# Exploring a minibinder interface with a PD-(D/E)XK nuclease superfamily protein

The target is a PD-(D/E)XK nuclease superfamily protein from Micrococcales.

Target sequence: MRLCAGLAWLLTPDGWHGLGTTLLRALLDELGFTALEEADVAGASVVTEEWSTDNTTRADIVVRLPQSATTVLVEAKVWAGEQPNQCQRLAELWASESPTLVFLTRTGSQPLTAREGDHWIPLAWASVARLMHQVDAPSWSPGARELRETIEVYGGTAHG

Starting binder sequence: SLTFEEALNTADALYRIEKAEAAGRTAEEAMRPAPARIRELSREARRRGPTVADWERLFIEALRELRDEIREER

Backbone model:
């Protein structure tokens, strides 16, 4: 969860990382959300370890944009594999928000537990590292720079 | 003794408190969205007087350890 908490922090518009909305916008653009208002993105909430209403399933990162009612749900894998029916449960339990579903892995693999018909966007940690390099480097706080390097080590040098 | 997530979230909470108080809001208002454990750590940090820079140093140390772990597993 360490990388997930770090990523969620970098995506949070008013975090002390010094990026404002820039990484969040880069991620949203990558996911196809290219027309969002600044106020919508700046008002984003980013929650880690959000439990389903029935308390059976936990989402790693949930991003919510208040004006467009956009929800992005990220399930991230670092060392652990998928739990039984995990992606199916995530899609079902958050279905009322019609979330964009992102499956974040080291290599960008497809989820194994997704139900047929659910559309999960695969994302690699290397792609997150690439997005970070697109953001203006002078704005990064010292802690944010260290986190970027850690993410780069995890995903950016892997040739699996 | 602090986990990486506790160090990160506490540093972020202390930063938000500083911004809130500069804007005339209270520390308790700024901490309200945070988990109970993070609120407790933040209150303790404020009583002892550590700065955001002190917590950032601990966070950076934890990140360097994590990078070493990743490299060892490769």
């Amino acid at each position: 969860m360490r990388l997930c908490a770090g990523l969620a922090w970098l995506l949070t518009p008013d975090g002390w990382h010094g990026l404002g909305t820039t990484l969040l916008r880069a991620l949203l653009d990558e996911l196809g959300f290219t027309a969002l208002e600044e106020a919508d993105v700046a008002g984003a909430s980013v929650v880690t370890e959000e439990w389903s209403t029935d308390n059976t399933t936990r989402a790693d990162i949930v991003v919510r944009l208040p004006q467009s009612a956009t929800t992005v749900l990220v399930e991230a894998k670092v060392w652990a594999g998928e739990q039984p029916n995990q992606c199916q449960r995530l899609a079902e339990l958050w279905a009322s928000e019609s979330p964009t579903l992102v499956f974040l892995t080291r290599t960008g693999s497809q989820p194994l537990t997704a139900r047929e018909g659910d559309h999960w966007i695969p994302l690699a940690w290397a792609s997150v590292a690439r997005l970070m390099h697109q953001v203006d480097a002078p704005s990064w706080s010292p802690g944010a720079r260290e986190l970027r390097e850690t993410i780069e080590v995890y995903g950016g040098t892997a040739h699996g | 003794s602090l986990t990486f997530e506790e160090a990160l979230n506490t540093a972020d909470a202390l930063y938000r408190i500083e911004k809130a108080e500069a804007a005339g809001r209270t520390a308790e208002e700024a901490m309200r969205p945070a988990p109970a454990r993070i609120r407790e750590l933040s209150r303790e940090a404020r009583r002892r007087g550590p700065t955001v820079a002190d917590w950032e140093r601990l966070f950076i140390e934890a990140l360097r350890e994590l990078r070493d772990e990743i490299r060892e597993e490769r």

All structures and outcomes described here are model predictions, and none comes from an experiment.

## Helix 1 and the target's tryptophans

What does D12Q+Y15T do in the binder's helix 1? Predicted affinity decreases sharply against the starting design, which remains the template, meaning the best design so far. There, binder D12 hydrogen-bonds to target W9 and touches W16, while binder Y15 lies against target G15 and W16. The mutant cannot be placed reliably. Threonine may cover too little of that surface, but either substitution could be responsible.

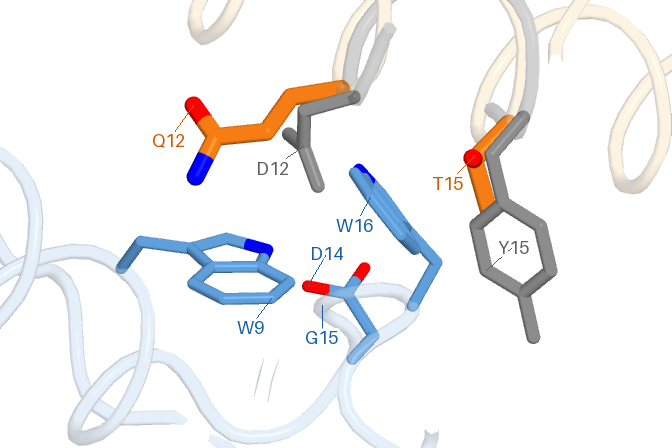
D12Q+Y15T is shown near target W9, G15 and W16, with old side chains in gray, new ones in orange and target residues in blue. The close-ups each come from a single predicted structure, whose polar contacts are dashed; the text follows the consensus of the predictions, so the two can differ.

How does A11D+R16K fare on the same helix? It is a much poorer predicted binder. In the template, A11 rests on target W16 and R16 forms a salt bridge with target D14. No dependable complex emerges for the mutant. Pressing a charged aspartate against a tryptophan ring is plausibly costly, though the shorter reach of lysine could also matter.

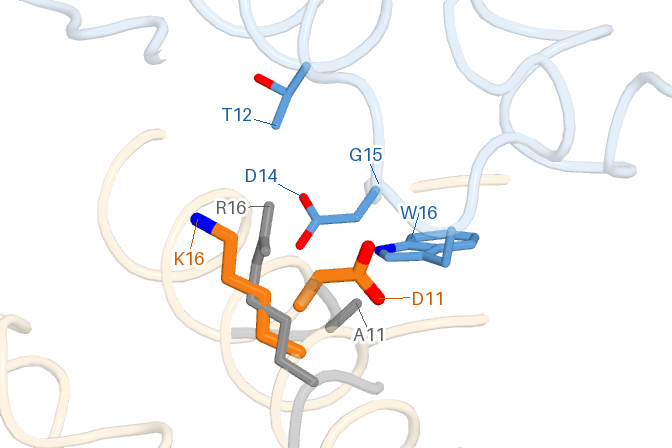
A11D+R16K is drawn beside target T12, D14, G15 and W16.

## Helix 4 and the face it shares with helix 1

What happens with L66V+R67H in helix 4? The calculation disfavors it. Binder L66 normally touches target R2, L3 and T150, and binder R67 makes a salt bridge with target E146 and hydrogen bonds to its backbone and to T150. Both replacements are shorter, but the mutant's position is uncertain, so it is unclear which contacts survive.

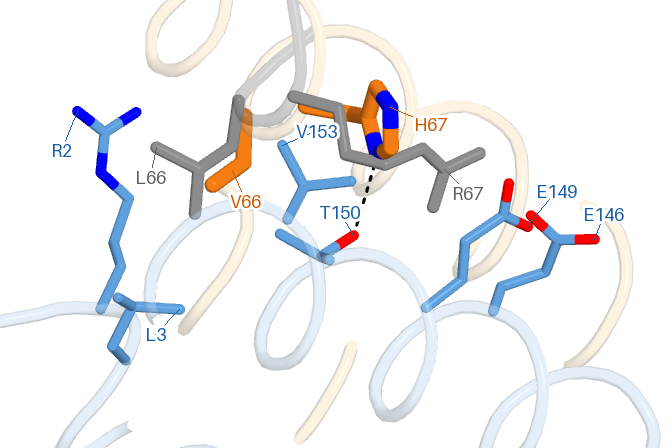
L66V+R67H appears with target R2, L3, E146 and T150.

Does exchanging two acidic side chains, D12E+E56D, matter? It is computed to be highly unfavorable. Binder D12 sits against target W9 and W16, while E56, on helix 4, touches target W16, P142 and G143 and hydrogen-bonds to the G143 backbone. There is no trustworthy arrangement to inspect, but since both charges are preserved, side-chain length probably matters at one or both sites.

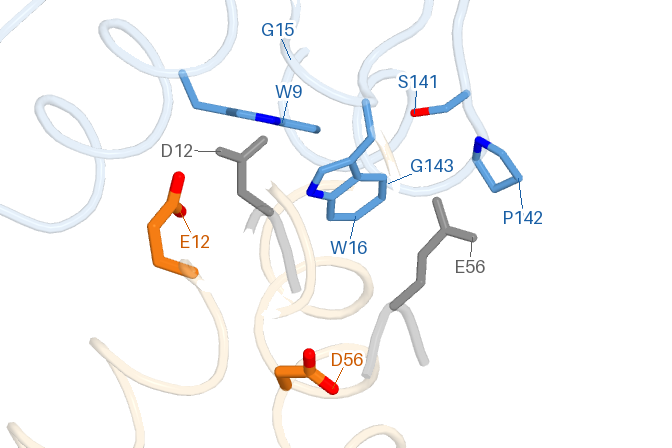
D12E+E56D is shown among target W9, W16, P142 and G143.

What about R67P alone? Predicted affinity decreases steeply. The template's arginine lies along target E146, E149, T150 and V153, and with proline the model finds no convincing way to dock the binder. Proline lacks the backbone NH needed for helical hydrogen bonding, so it may distort helix 4 as well as removing the arginine's contacts.

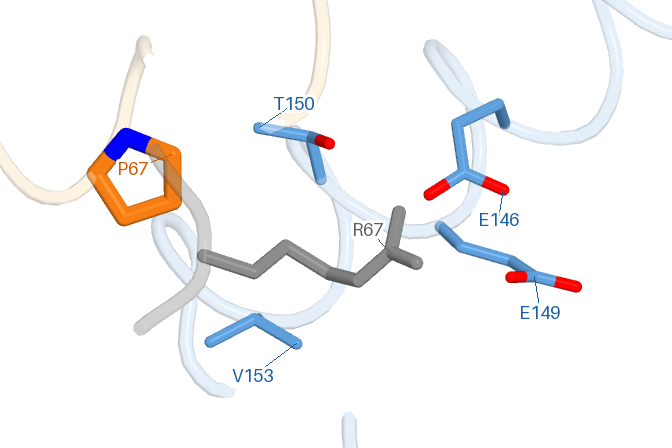
R67P is drawn opposite target E146, E149, T150 and V153.

How does L8V+F59Y, with one substitution on each helix, compare? It is strongly disfavored by the calculation. Binder L8 and F59 both lean on target W9, with L8 also meeting target A5 and F59 meeting target G143. The mutant's placement is unresolved. Valine reaches less far and suits helices less well, while tyrosine adds a hydroxyl that this largely nonpolar patch may not accommodate.

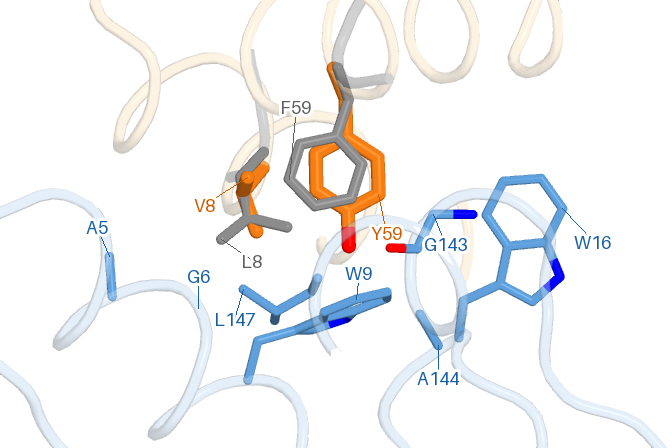
L8V+F59Y appears near target A5, W9, W16 and G143.

And if two binder leucines change together, in L8M+L66V? The result is a poorer predicted binder. M8 keeps the contacts with target A5 and W9, whereas V66 retains target R2 and T150 but loses L3. Elsewhere, binder D12 stops packing against target W9, and binder R74 loses its hydrogen bond to the target V153 backbone. Looser packing around valine is one possible cause, though neither substitution is isolated.

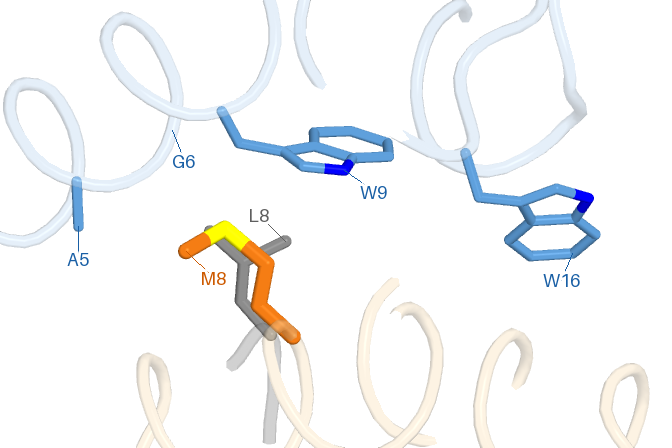
L8M is shown beside target A5, G6, W9 and W16.

What follows from trimming one side chain with E56A? There is a large decrease in predicted affinity. Alanine cannot reproduce the glutamate's hydrogen bond to the target G143 backbone and offers less surface to target W16 and P142. No reliable complex is predicted, so the mechanism is an inference, but the effect belongs to position 56 alone.

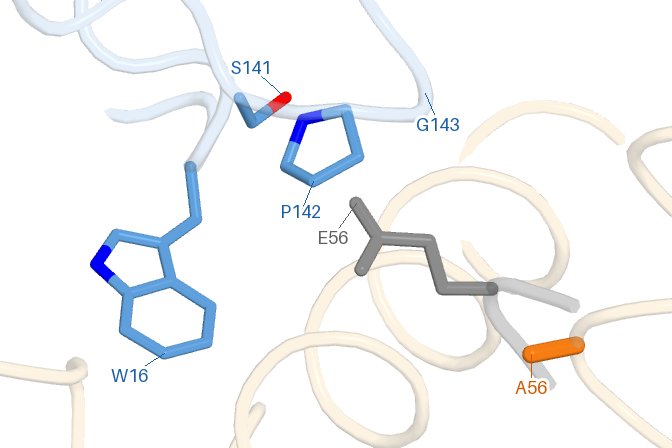
E56A is drawn with target W16, S141, P142 and G143.

Where does F59Y+L66N leave the design? It is a far poorer predicted binder. Both substitutions add polar groups to hydrophobic positions: F59 faces target W9 and G143, and L66 faces target R2, L3 and T150. Burying such groups without hydrogen-bond partners could be costly, although the model gives no firm placement against which to check this.

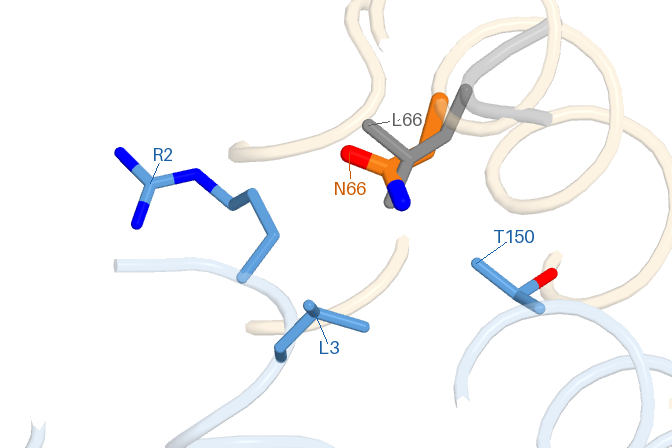
L66N appears next to target R2, L3 and T150.

What does R67H do by itself? Predicted affinity is essentially unchanged, and the template stays. Histidine touches only target T150, giving up the arginine's salt bridge and hydrogen bonds. A few contacts disappear elsewhere, while binder E56 gains a hydrogen bond to target S141. The arginine's network thus appears dispensable, which points to L66V, alone or in combination, as the difficulty in L66V+R67H.

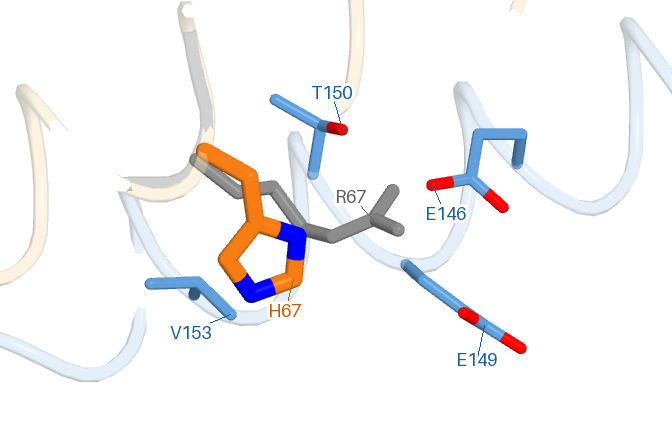
R67H is shown facing target E146, E149, T150 and V153.

How do two substitutions a helical turn apart, E56D+F59Y, behave? The pair is computed to be very unfavorable. The original binder residues both meet target G143, with E56 also on target W16 and F59 on W9. The mutant has no well-defined binding position. Every mutant containing either substitution fares badly, suggesting a tight fit here, but neither is tested alone.

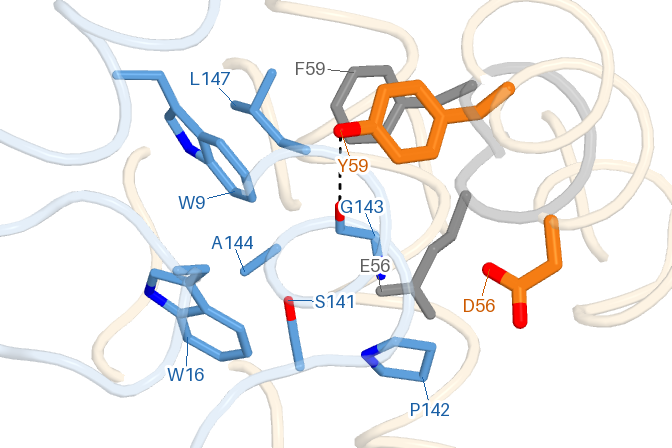
E56D+F59Y is drawn among target W9, W16, P142 and G143.

What is the effect of Y15R+R67A? The calculation disfavors it heavily. The binder gives up the aromatic ring that covers target G15 and W16, along with most of the side chain that reaches target E146 and T150. Without a credible complex, the cause stays open: histidine is tolerated at 67, but alanine need not be.

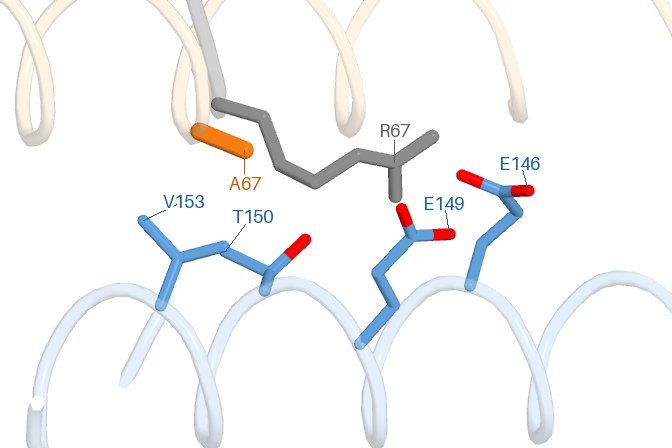
R67A appears with target E146, E149, T150 and V153.

## Around target W16 and outside the contact surface

What comes of D12T+D68R? Predicted affinity increases, and this mutant becomes the template. Binder T12 hydrogen-bonds to target W16, whereas D12 bonded to W9 and packed against both tryptophans. Binder L8 gains contact with target W16 and binder E56 bonds to target S141, although binder R74 loses its hydrogen bonds to the target backbone. Threonine may let helix 1 settle better around W16. Position 68, on helix 4, makes no persistent target contact, but its charge reversal could still contribute.

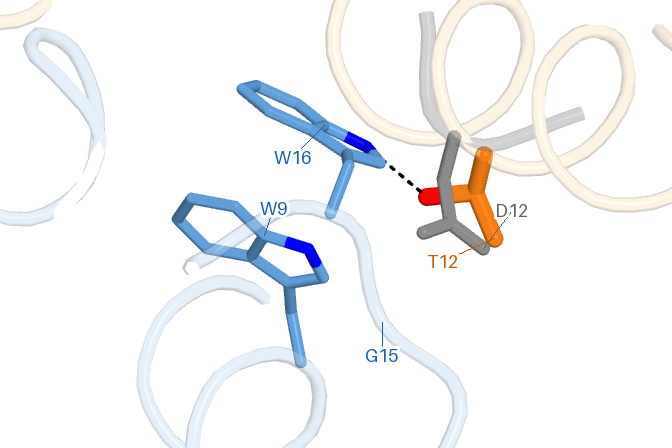
D12T is shown near target W9, G15 and W16.

Does P50E, in a binder loop, make a difference? It gives a much better predicted binder and is carried forward in the template. Neither proline nor glutamate steadily touches the target, and the only contact change is that binder L66 loses target L3, so the contacts do not explain the gain. An effect on overall charge, or on the loop leading into helix 4, is possible.

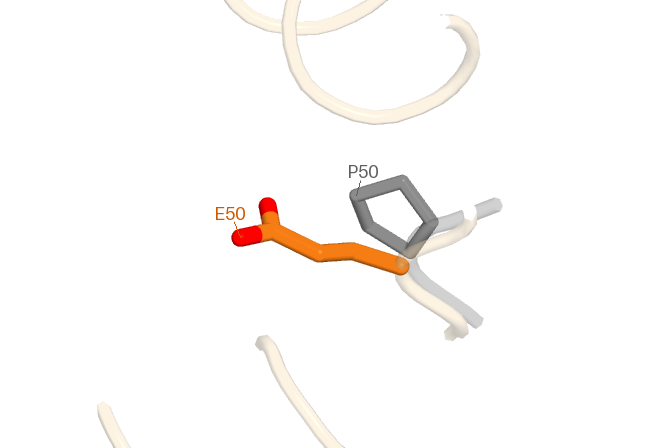
P50E is shown with no target residue close enough to draw.

How about A7I+A53G, in helices 1 and 4? The calculation favors it, and both substitutions join the template. Neither position has a lasting target contact before or after. Binder L66 regains target L3, while binder E5 loses target A5. The helices may shift subtly, but these contacts offer no clear explanation, and credit cannot be divided.

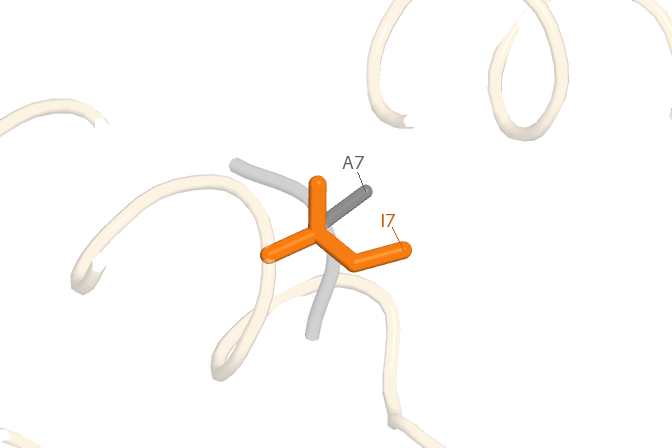
A7I appears without any target residue in drawing range.

## Along helix 4 to the binder's tail

What does F59E+L63M do to this template? Predicted affinity decreases greatly. Binder F59 now touches target W9, W16 and G143, and glutamate keeps only W9. M63 retains the leucine's contacts with target E146 and L147, adds W9 and G143, and trades packing on T150 for a backbone hydrogen bond. Meanwhile, binder L8, A11 and T12 all lose their hold on target W16. A charge in this aromatic cluster is the likelier problem, though methionine may share the blame.

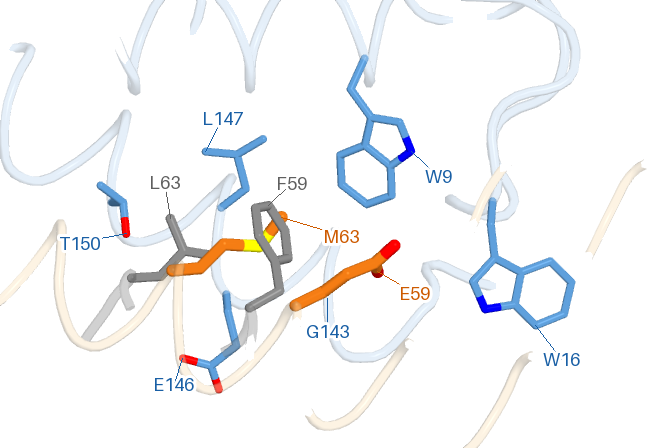
F59E+L63M is drawn with target W9, W16, G143, L147 and T150.

What if the substitutions are F59L+R74Q instead? The mutant is a comparable predicted binder and is not adopted. L59 keeps target W9 and W16 but loses G143, and binder L8 also slips off W16. In the tail, Q74 removes a positive charge near target R106, rests against that residue and hydrogen-bonds to the target V153 backbone. Hydrophobic bulk may suffice at 59, or a gain at 74 may offset a loss there.

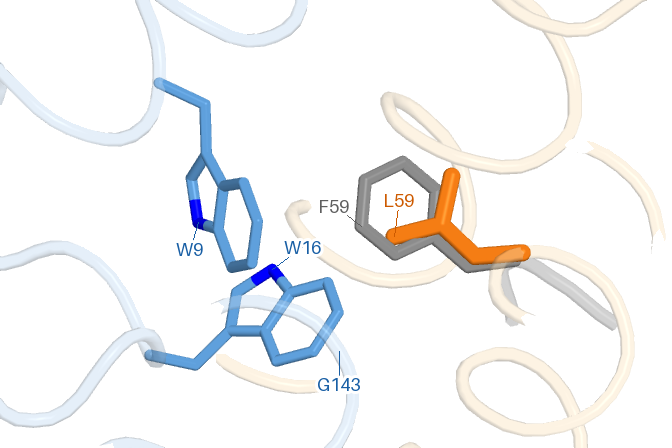
F59L is shown beside target W9, W16 and G143.

How does V52A+I60W fare in helix 4? It is computed to be unfavorable. Alanine loses the valine's contact with target W16, and tryptophan keeps the isoleucine's contacts with target P142 and E146 but misses G143. Binder E56 also stops packing against G143, and binder K19 loses a salt bridge with target D14. A gap at 52, crowding at 60 or both could be responsible.

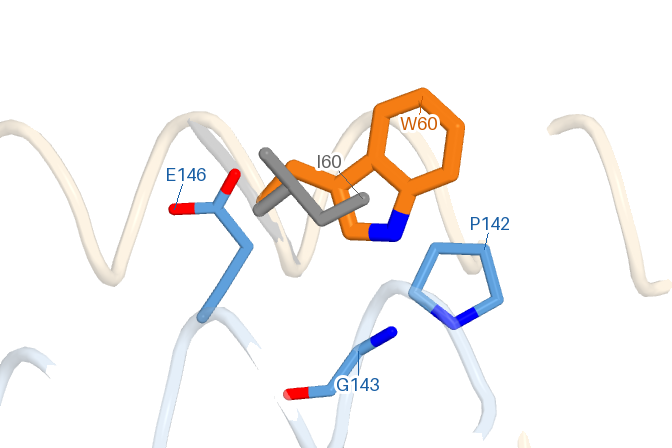
I60W appears next to target P142, G143 and E146.

What does E73D+R74K do at the binder's C-terminus? Predicted affinity stays about level, so the template is kept. E73 rests on target W79, whereas D73 only grazes W79 and R106. K74 makes no consistent contact, where arginine sat near the like-charged target R106. These positions may matter little, or lost packing may balance reduced repulsion.

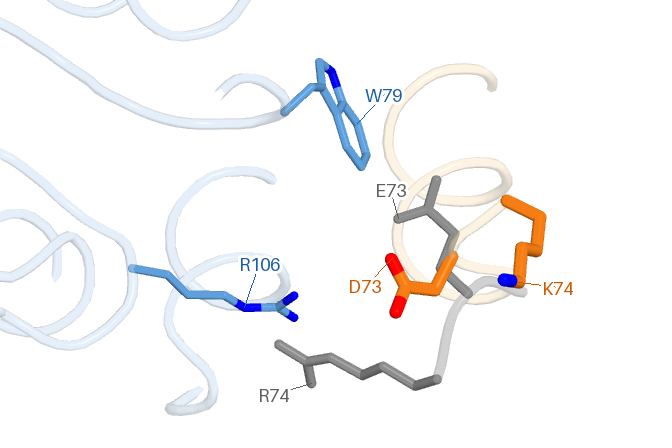
E73D+R74K is drawn with target W79 and R106.

## The whole interface

The best design carries A7I+D12T+P50E+A53G+D68R. It is a far better predicted binder than the start, and its interface is modelled with confidence.

Final binder sequence: SLTFEEILNTATALYRIEKAEAAGRTAEEAMRPAPARIRELSREARRRGETVGDWERLFIEALRELRREIREER

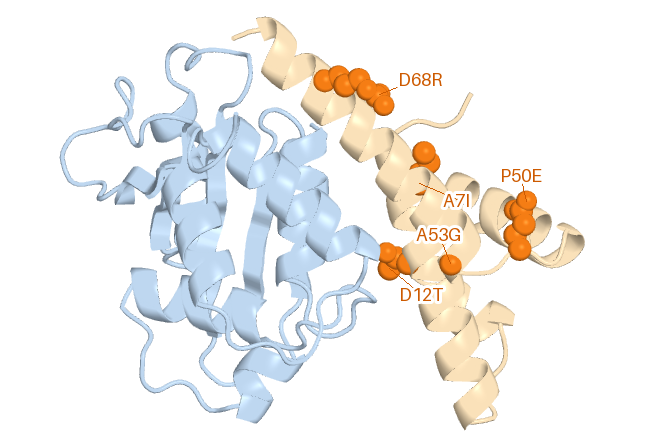
The final complex shows the target in pale blue and the binder in pale orange, with side chains that differ from the start as orange spheres.

The predictions favor a binder that surrounds target W9 and W16 with hydrophobic side chains: leucine at 8, alanine at 11, tyrosine at 15, valine at 52 and phenylalanine, or perhaps leucine, at 59. Threonine at 12 adds a hydrogen bond to target W16. The clearest single requirement is at binder position 56, where glutamate reaches the target G143 backbone and alanine is strongly disfavored.

Further along helix 4, the favored design lays I60, L63 and L66 against the target's helices. Binder position 67 accepts arginine or histidine, and positions 73 and 74 seem permissive. Residues outside the interface deserve attention too, since glutamate at 50 brings a large predicted gain without a steady target contact.

The calculations argue against proline at 67. With less certainty, because the substitutions come in pairs, they also argue against charge at 11, added polarity at 59, losing the ring at 15, extra bulk at 60, and shorter side chains at 52 or 66.